An aspartate stands out on the helix at the centre of this site: it is charged, yet valines and an alanine line the same helix. A binder has to satisfy that charge and cover the greasy surface around it. The target is an unannotated protein from Actinomycetota, and the binder is a nanobody.

Target sequence: MPGWRPLFVTDDEGTAGTLGDVASLRLFARAREIAGTGAADVPGATVDEVVAEAVRRFGPDFAELLASCRIWLNGEAVSGSTAVTDKDEVAVLPPVSGGCR

Starting nanobody: EVQLVESGGGLVRAGGSLRLSCAASLRISSFGGGFFGWFRQDPGKEREFVAAIIISSDATSYPDSVKGRFTISKDNARNAVYLQMNNLKPEDTAVYYCAVNRLNPETGQYNAYWGQGTQVTVSS

This is the structural model for those sequences.
């Protein structure tokens, strides 16, 4: 595999500010339909970076959908600055519609 | 909840420069997380990613088509995001949209807000 490079860099060009890790992104329901896949490897060192790269890759319809989705890291709610590694799973969970509640 | 207003578009000769501005209705420093982006769209085509900046770190990202020519920046004091476009080419002609995916820390959702778009036309 070609080496993974961080897609985000800081203004300080003299300092390497990213880990270059690739997170496992899980996509369900409408998110999967818009993305065309239920899983993807997405570079990013933080949740914000992973989500930003997903928007870049999957387009503005995906960005709009995020307003109704929850983002989980390994099954837990997260902040955007939370670090992400290649052992982590980021899930994009659209709301469940239908007869429950 | 967040309004974004773009300005700075116009007609420019190939090789020229233009700076787009995107004013936000809420203080960027109060956002818990998320990112701003610039997208562009030709009539009849899909919107194309142009640049992104991470709110918490100011880290930036660009596709190869604009890397080295375009620069996104954020000014928390002016409550604005900018796109500096240098060495413009006719193929850069498009409507440019500012967007933000703001992380709501209570829900874990990235709320998306879009500006109205500003036209950039590059003549040869």
């Amino acid at each position: 595999m070609p080496g993974w490079r961080p897609l985000f860099v800081t203004d300080d060009e003299g300092t390497a500010g990213t880990l270059g890790d690739v997170a496992s992104l899980r996509l369900f329901a409408r998110a999967r339909e818009i993305a065309g896949t239920g899983a993807a490897d997405v570079p990013g060192a933080t949740v914000d970076e992973v989500v930003a790269e997903a928007v870049r890759r999957f387009g503005p319809d995906f960005a709009e959908l995020l307003a109704s989705c929850r983002i989980w890291l390994n099954g837990e709610a997260v902040s955007g600055s939370t670090a992400v590694t290649d052992k982590d799973e980021v899930a994009v969970l659209p709301p469940v519609s239908g007869g429950c509640r | 909840e967040v309004q974004l207003v773009e300005s700075g578009g116009g007609l420019v000769r190939a090789g020229g420069s233009l700076r787009l501005s995107c004013a936000a209705s809420l203080r960027i420093s109060s956002f818990g997380g998320g990112f701003f982006g610039w997208f562009r769209q030709d009539p009849g085509k899909e919107r194309e990613f142009v640049a992104a900046i991470i709110i918490s770190s100011d880290a930036t990202s660009y596709p190869d088509s604009v890397k080295g020519r375009f620069t996104i920046s954020k000014d928390n004091a002016r409550n604005a995001v900018y796109l500096q476009m240098n060495n413009l080419k006719p193929e850069d002609t498009a409507v440019y949209y500012c967007a933000v995916n703001r992380l709501n820390p209570e829900t874990g959702q990235y709320n998306a807000y879009w500006g109205q778009g500003t036209q950039v036309t590059v003549s040869s």

Residues are numbered sequentially along each chain, not by an antibody scheme. The structures and binding effects described here are plausible, but all are computed and none is measured.

The aspartate is target D48. In the starting model it meets the backbone of binder G34 in CDR1, and I54 in CDR2. Binder Y110, in CDR3, hydrogen-bonds to it too. Binder F35 covers target V51, A52 and V55 on the same helix. Each trial makes one substitution in the parent, the design carried forward so far. Try to guess each result before reading on.

## Trial 1: Y110W

The substitution replaces the CDR3 tyrosine that hydrogen-bonds to target D48, packs against V51, L66 and I71, and pairs through its backbone with A67. Y110W is predicted to be severely damaging, so the parent stays unchanged. The model finds no reliable placement for the variant, which leaves no new contacts to read. A plausible reason is that the larger tryptophan does not fit where tyrosine did.

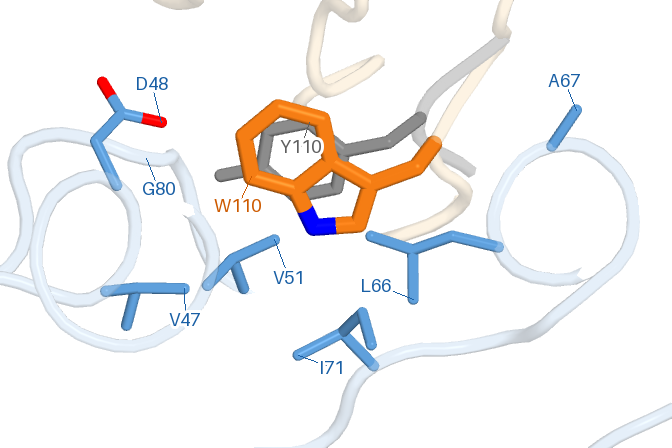
Y110W, with the old side chain in gray, the new one in orange and target residues including D48, V51, L66 and I71 in blue. Dashes in these pictures mark polar contacts in a single prediction; the text follows the consensus of the predictions, so the two can differ.

## Trial 2: L103S

L103, also in CDR3, rests against target S79. Serine is smaller and polar. The substitution is predicted to be tolerated, with essentially no change, and it is not carried forward. S103 makes only faint contact with target D48 and G80, while binder P105 now covers S79. That replacement contact may be why so little is lost, although binder A59 also lets go of target T10.

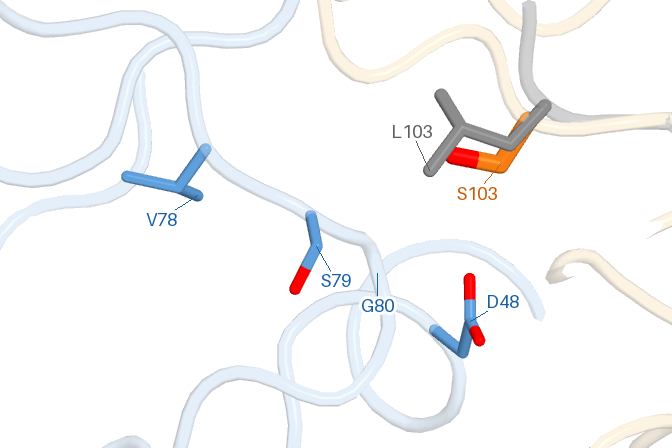
L103S beside target residues D48, V78, S79 and G80.

## Trial 3: A112E

A112 sits near the end of CDR3, its small side chain against target E64. The substitution puts a glutamate there. It is expected to hurt badly, and the parent is kept. No trustworthy pose emerges, so the contacts cannot explain the result directly. The likely problem is charge: a second acid beside E64 should be repelled.

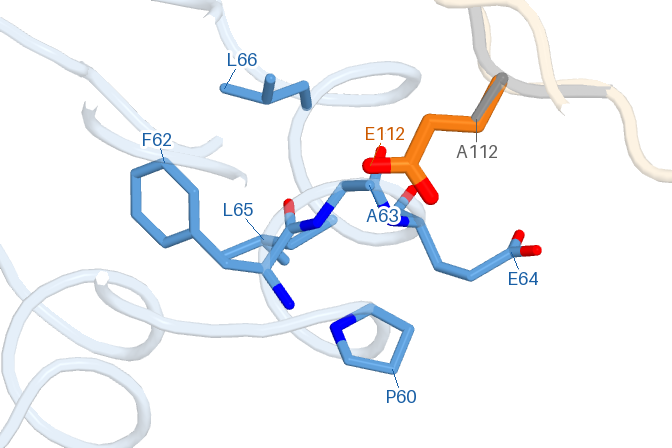
A112E laid onto the earlier design's pose, near target residues P60, A63 and E64.

## Trial 4: N111K

N111, next door in CDR3, makes only marginal contact with target A67. Lysine is longer and positively charged. The prediction is neutral: the substitution is tolerated but brings no real gain, so the parent does not change. K111 does pack against A67, while binder A59 loses its touch on T10. Alanine offers lysine's charge no partner, which may be why the extra contact earns so little.

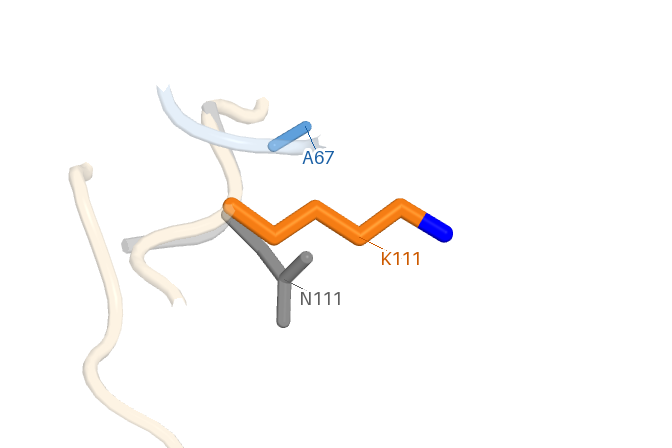
N111K beside target residue A67.

## Trial 5: F35L

F35, in CDR1, covers target V51, A52 and V55. Leucine is still greasy, but it is smaller and has no aromatic ring. F35L is predicted to be damaging, and phenylalanine stays in the parent. The variant has no dependable pose, so its contacts are unknown. Leucine probably covers less of this helix than the ring does.

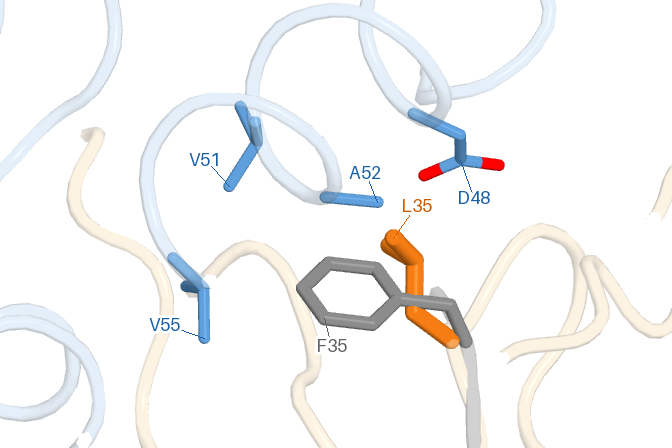
F35L laid onto the earlier design's pose, near target residues D48, V51, A52 and V55.

## Trial 6: N101F

N101, in CDR3, uses its side chain to hydrogen-bond with the backbone of target A63. Phenylalanine gives up that bond for a large aromatic surface. The substitution is predicted to be strongly advantageous, and N101F becomes part of the parent. F101 packs against A63. Nearby, binder F39 now covers target P60 and A63, and binder R47 forms a salt bridge with E64. Some contacts are lost at the far edge, where A52, A59 and T60 release target F8, T10 and V9. The likely reason for the gain is that an aromatic ring suits this nonpolar patch better than a polar amide.

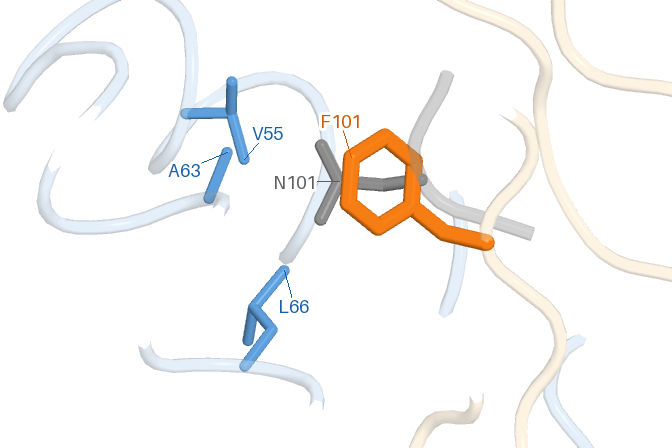
N101F beside target residues V55, A63 and L66.

## Trial 7: Y110W

The tyrosine-to-tryptophan substitution returns, now with F101 in place. Y110 still hydrogen-bonds to target D48 and packs against V51, L66 and I71. Again Y110W is predicted to be severely damaging, and the parent keeps its tyrosine. This time there is a pose to read. W110 holds all three greasy contacts and adds a backbone bond to C69, but its bond to D48 is gone. Binder F35 also loses V55, F39 loses P60, and R47 loses its salt bridge with E64. The missing bond to D48 is a likely part of the cost, since it leaves that charge less well satisfied.

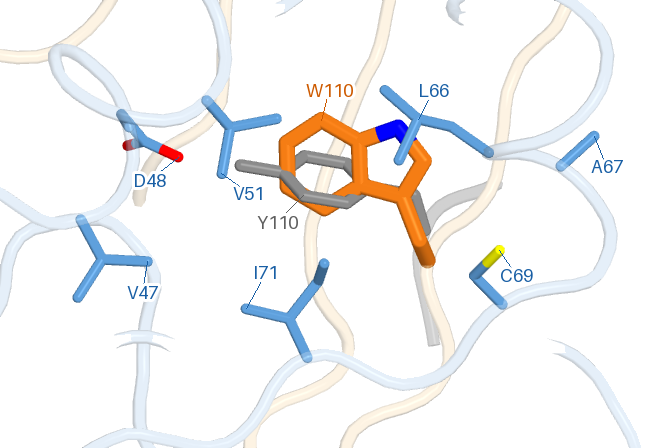
Y110W in the newer parent, beside target residues including D48, V51, L66, C69 and I71.

## Trial 8: F35L

This CDR1 substitution is also repeated in the newer parent, where F35 still covers target V51, A52 and V55. F35L is expected to hurt badly, and the parent is unchanged. L35 keeps no steady contact with the target. Binder Y110 gains a backbone bond to C69 and A112 packs on A67, but neither appears to compensate. The smaller side chain seems unable to hold the greasy helix surface.

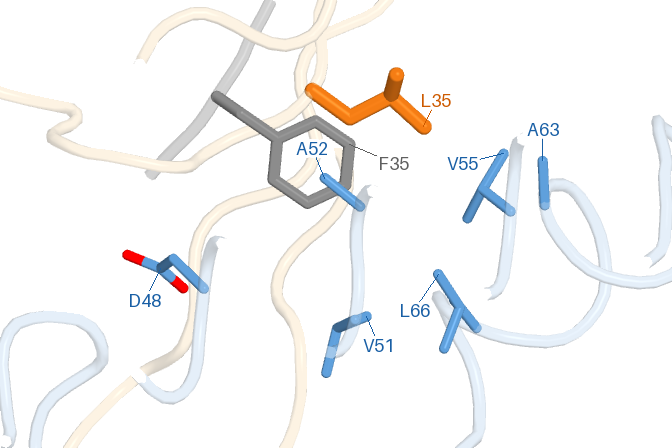
F35L in the newer parent, beside target residues including V51, A52, V55 and L66.

## Trial 9: G108Y

G108, in CDR3, has no side chain and pairs through its backbone with target I71. The substitution adds a large aromatic ring. It is predicted to be damaging, so glycine remains. The backbone pairing survives, and Y108 reaches target A77 and V78. Binder F101 also gains L66, but S57 drops its hydrogen bond to target E49. The contacts do not fully explain the result; bulk where glycine sat is one possible cause.

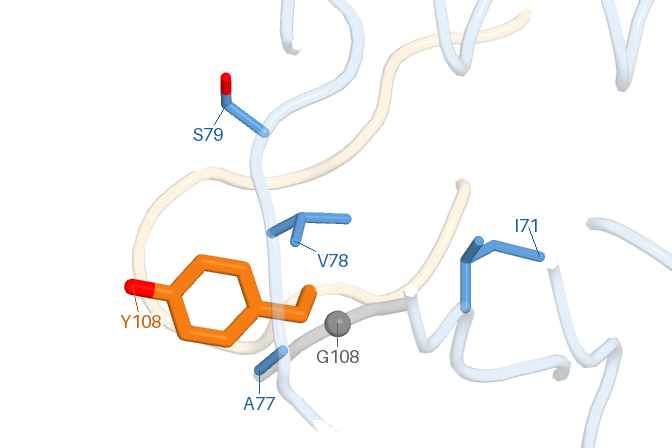
G108Y beside target residues I71, A77, V78 and S79.

## Trial 10: F101L

This substitution tests the newly placed F101, which packs against target A63. Leucine keeps the greasy character but loses the ring and some size. F101L is expected to hurt, and phenylalanine stays. L101 contacts target L66 instead of A63, while binder L103 picks up S79. A smaller, non-aromatic side chain probably fills this patch less well.

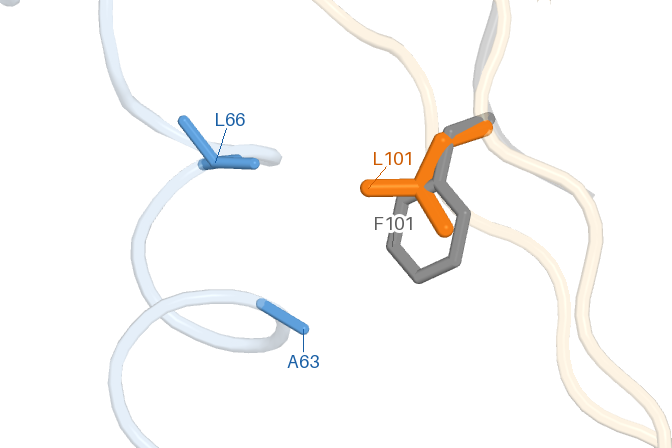
F101L beside target residues A63 and L66.

## Trial 11: A59Y

A59, in CDR2, makes only slight contact with target E49. Tyrosine brings both a ring and a hydroxyl. The substitution is predicted to be advantageous, a plain gain, and A59Y joins N101F in the parent. Y59 packs against target E49 and E53 and hydrogen-bonds to E53. Binder S61 also bonds to E53, and F101 reaches L66. The likely benefit is a polar group that can answer an acid, on a side chain large enough to reach it.

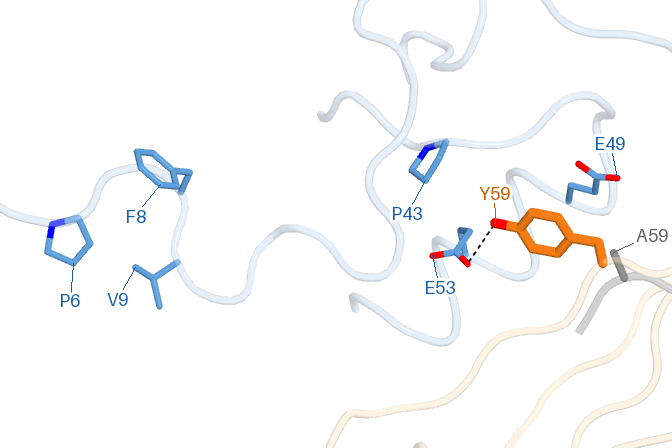
A59Y beside target residues including P43, E49 and E53.

## Trial 12: G108R

G108 still offers target I71 only its backbone. Here the substitution is a long, positively charged arginine. It is predicted to be severely damaging, and the parent keeps glycine. The backbone pairing again survives, and R108 lies against target R70, W72 and A77. Placing one arginine beside another is probably unfavorable, because like charges repel.

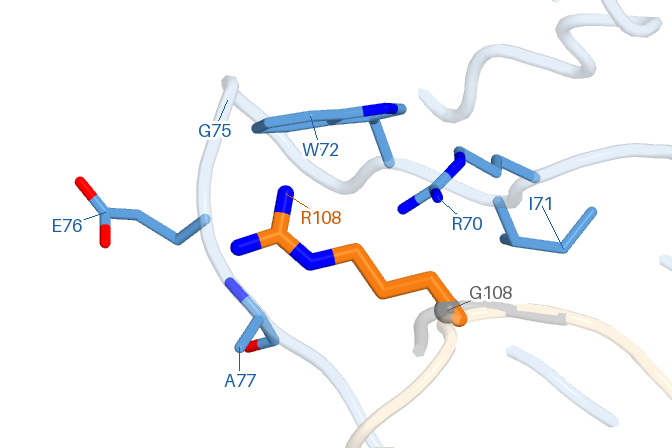
G108R beside target residues including R70, I71, W72 and A77.

## Trial 13: G34R

G34, in CDR1, hydrogen-bonds through its backbone to target D48. Arginine offers that acid an opposite charge. Even so, the substitution is expected to hurt, and glycine is retained. R34 packs against D48, but the backbone bond disappears, and binder F35 shifts some contact from V55 to D48. The attraction between charges apparently does not repay those losses.

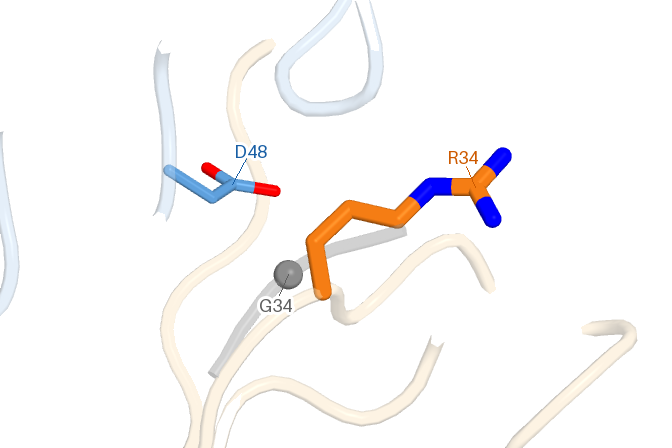
G34R beside target residue D48.

## Trial 14: F35Y

F35 again covers target V51, A52 and V55. Tyrosine keeps the ring and adds a hydroxyl. F35Y is predicted to be severely damaging, so the parent does not change. Y35 still touches V51 and A52 but loses V55, and binder F101 loses L66. A polar hydroxyl probably sits poorly against such a greasy surface.

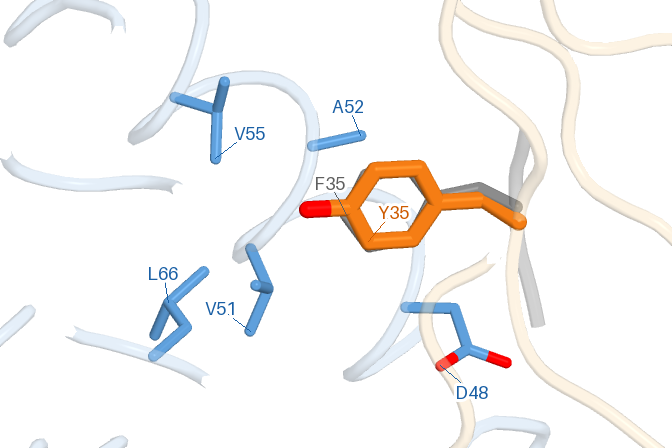
F35Y beside target residues D48, V51, A52, V55 and L66.

## Trial 15: Q109W

Q109, in CDR3, packs against target C69 and R70. Tryptophan is much larger and mostly nonpolar. The substitution is predicted to be damaging, and glutamine stays. Yet W109 keeps both contacts and adds S68, while binder Y110 gains a backbone bond to C69. Nothing in these contacts explains the decline.

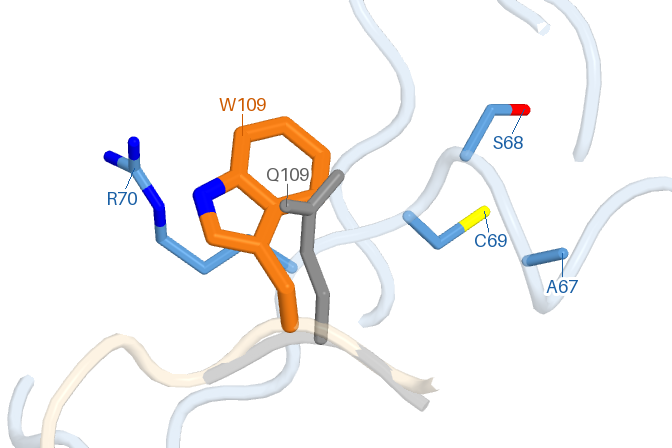
Q109W beside target residues A67, S68, C69 and R70.

## Trial 16: S57Y

S57, in CDR2, hydrogen-bonds to target E49. Tyrosine also carries a hydroxyl, on a much larger side chain. S57Y is expected to hurt, and serine is kept. Y57 bonds to both T46 and E49 and packs against E49, while binder Q109 releases R70. That one loss looks too small to account for the result, so the cause remains unclear.

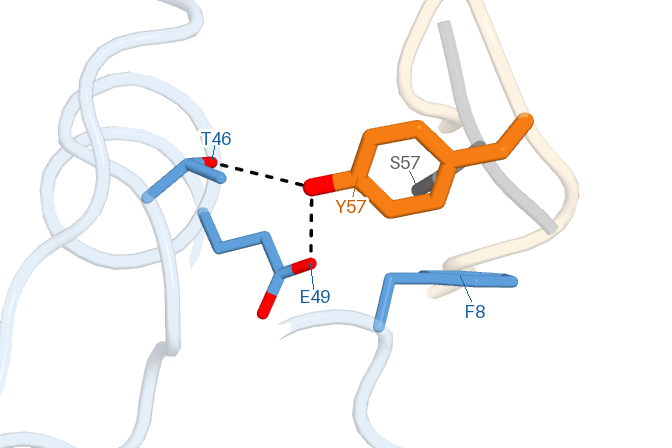
S57Y beside target residues F8, T46 and E49.

## What this target wants from a binder

The best design is the parent after A59Y, carrying N101F and A59Y. It is predicted to bind far better than the starting nanobody.

Final design: EVQLVESGGGLVRAGGSLRLSCAASLRISSFGGGFFGWFRQDPGKEREFVAAIIISSDYTSYPDSVKGRFTISKDNARNAVYLQMNNLKPEDTAVYYCAVFRLNPETGQYNAYWGQGTQVTVSS

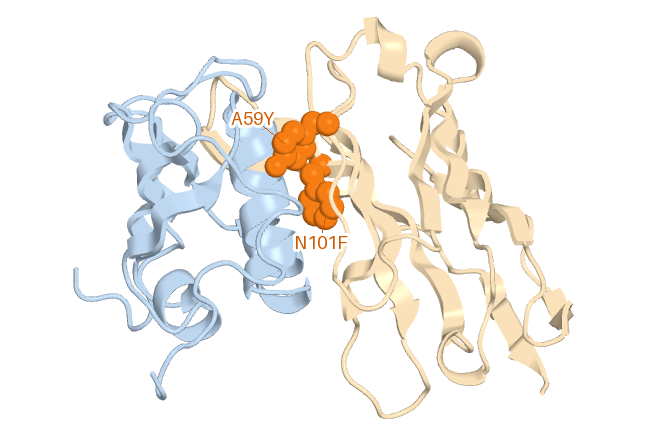
The whole final complex, with the target in pale blue, the binder in pale orange, and the side chains that differ from the start as orange spheres.

The predictions favor a greasy aromatic core with polar groups placed to meet the acids. Position 35 wants phenylalanine against target V51, A52 and V55: leucine and tyrosine both fare worse. Position 101 also favors phenylalanine, over asparagine and leucine, against A63 and L66. Position 110 wants tyrosine, which joins greasy packing to a hydrogen bond with D48; tryptophan fails in both parents tried.

At the acidic edge, tyrosine at 59 is favored for reaching E49 and E53, but the same residue at 57 is not, so location matters as much as chemistry. Glycine suits 34 and 108, where the backbone does the bonding and every larger side chain tried is predicted to hurt. Glutamine at 109 is preferred to tryptophan, for reasons the contacts leave open. Positions 103 and 111 look more forgiving, though each was tried only once, in the starting design.

Avoid adding an acid near E64 or a positive charge near R70. Binder F39 and R47 also appear to support the interface, at P60, A63 and E64, but neither was varied, so their importance remains an inference.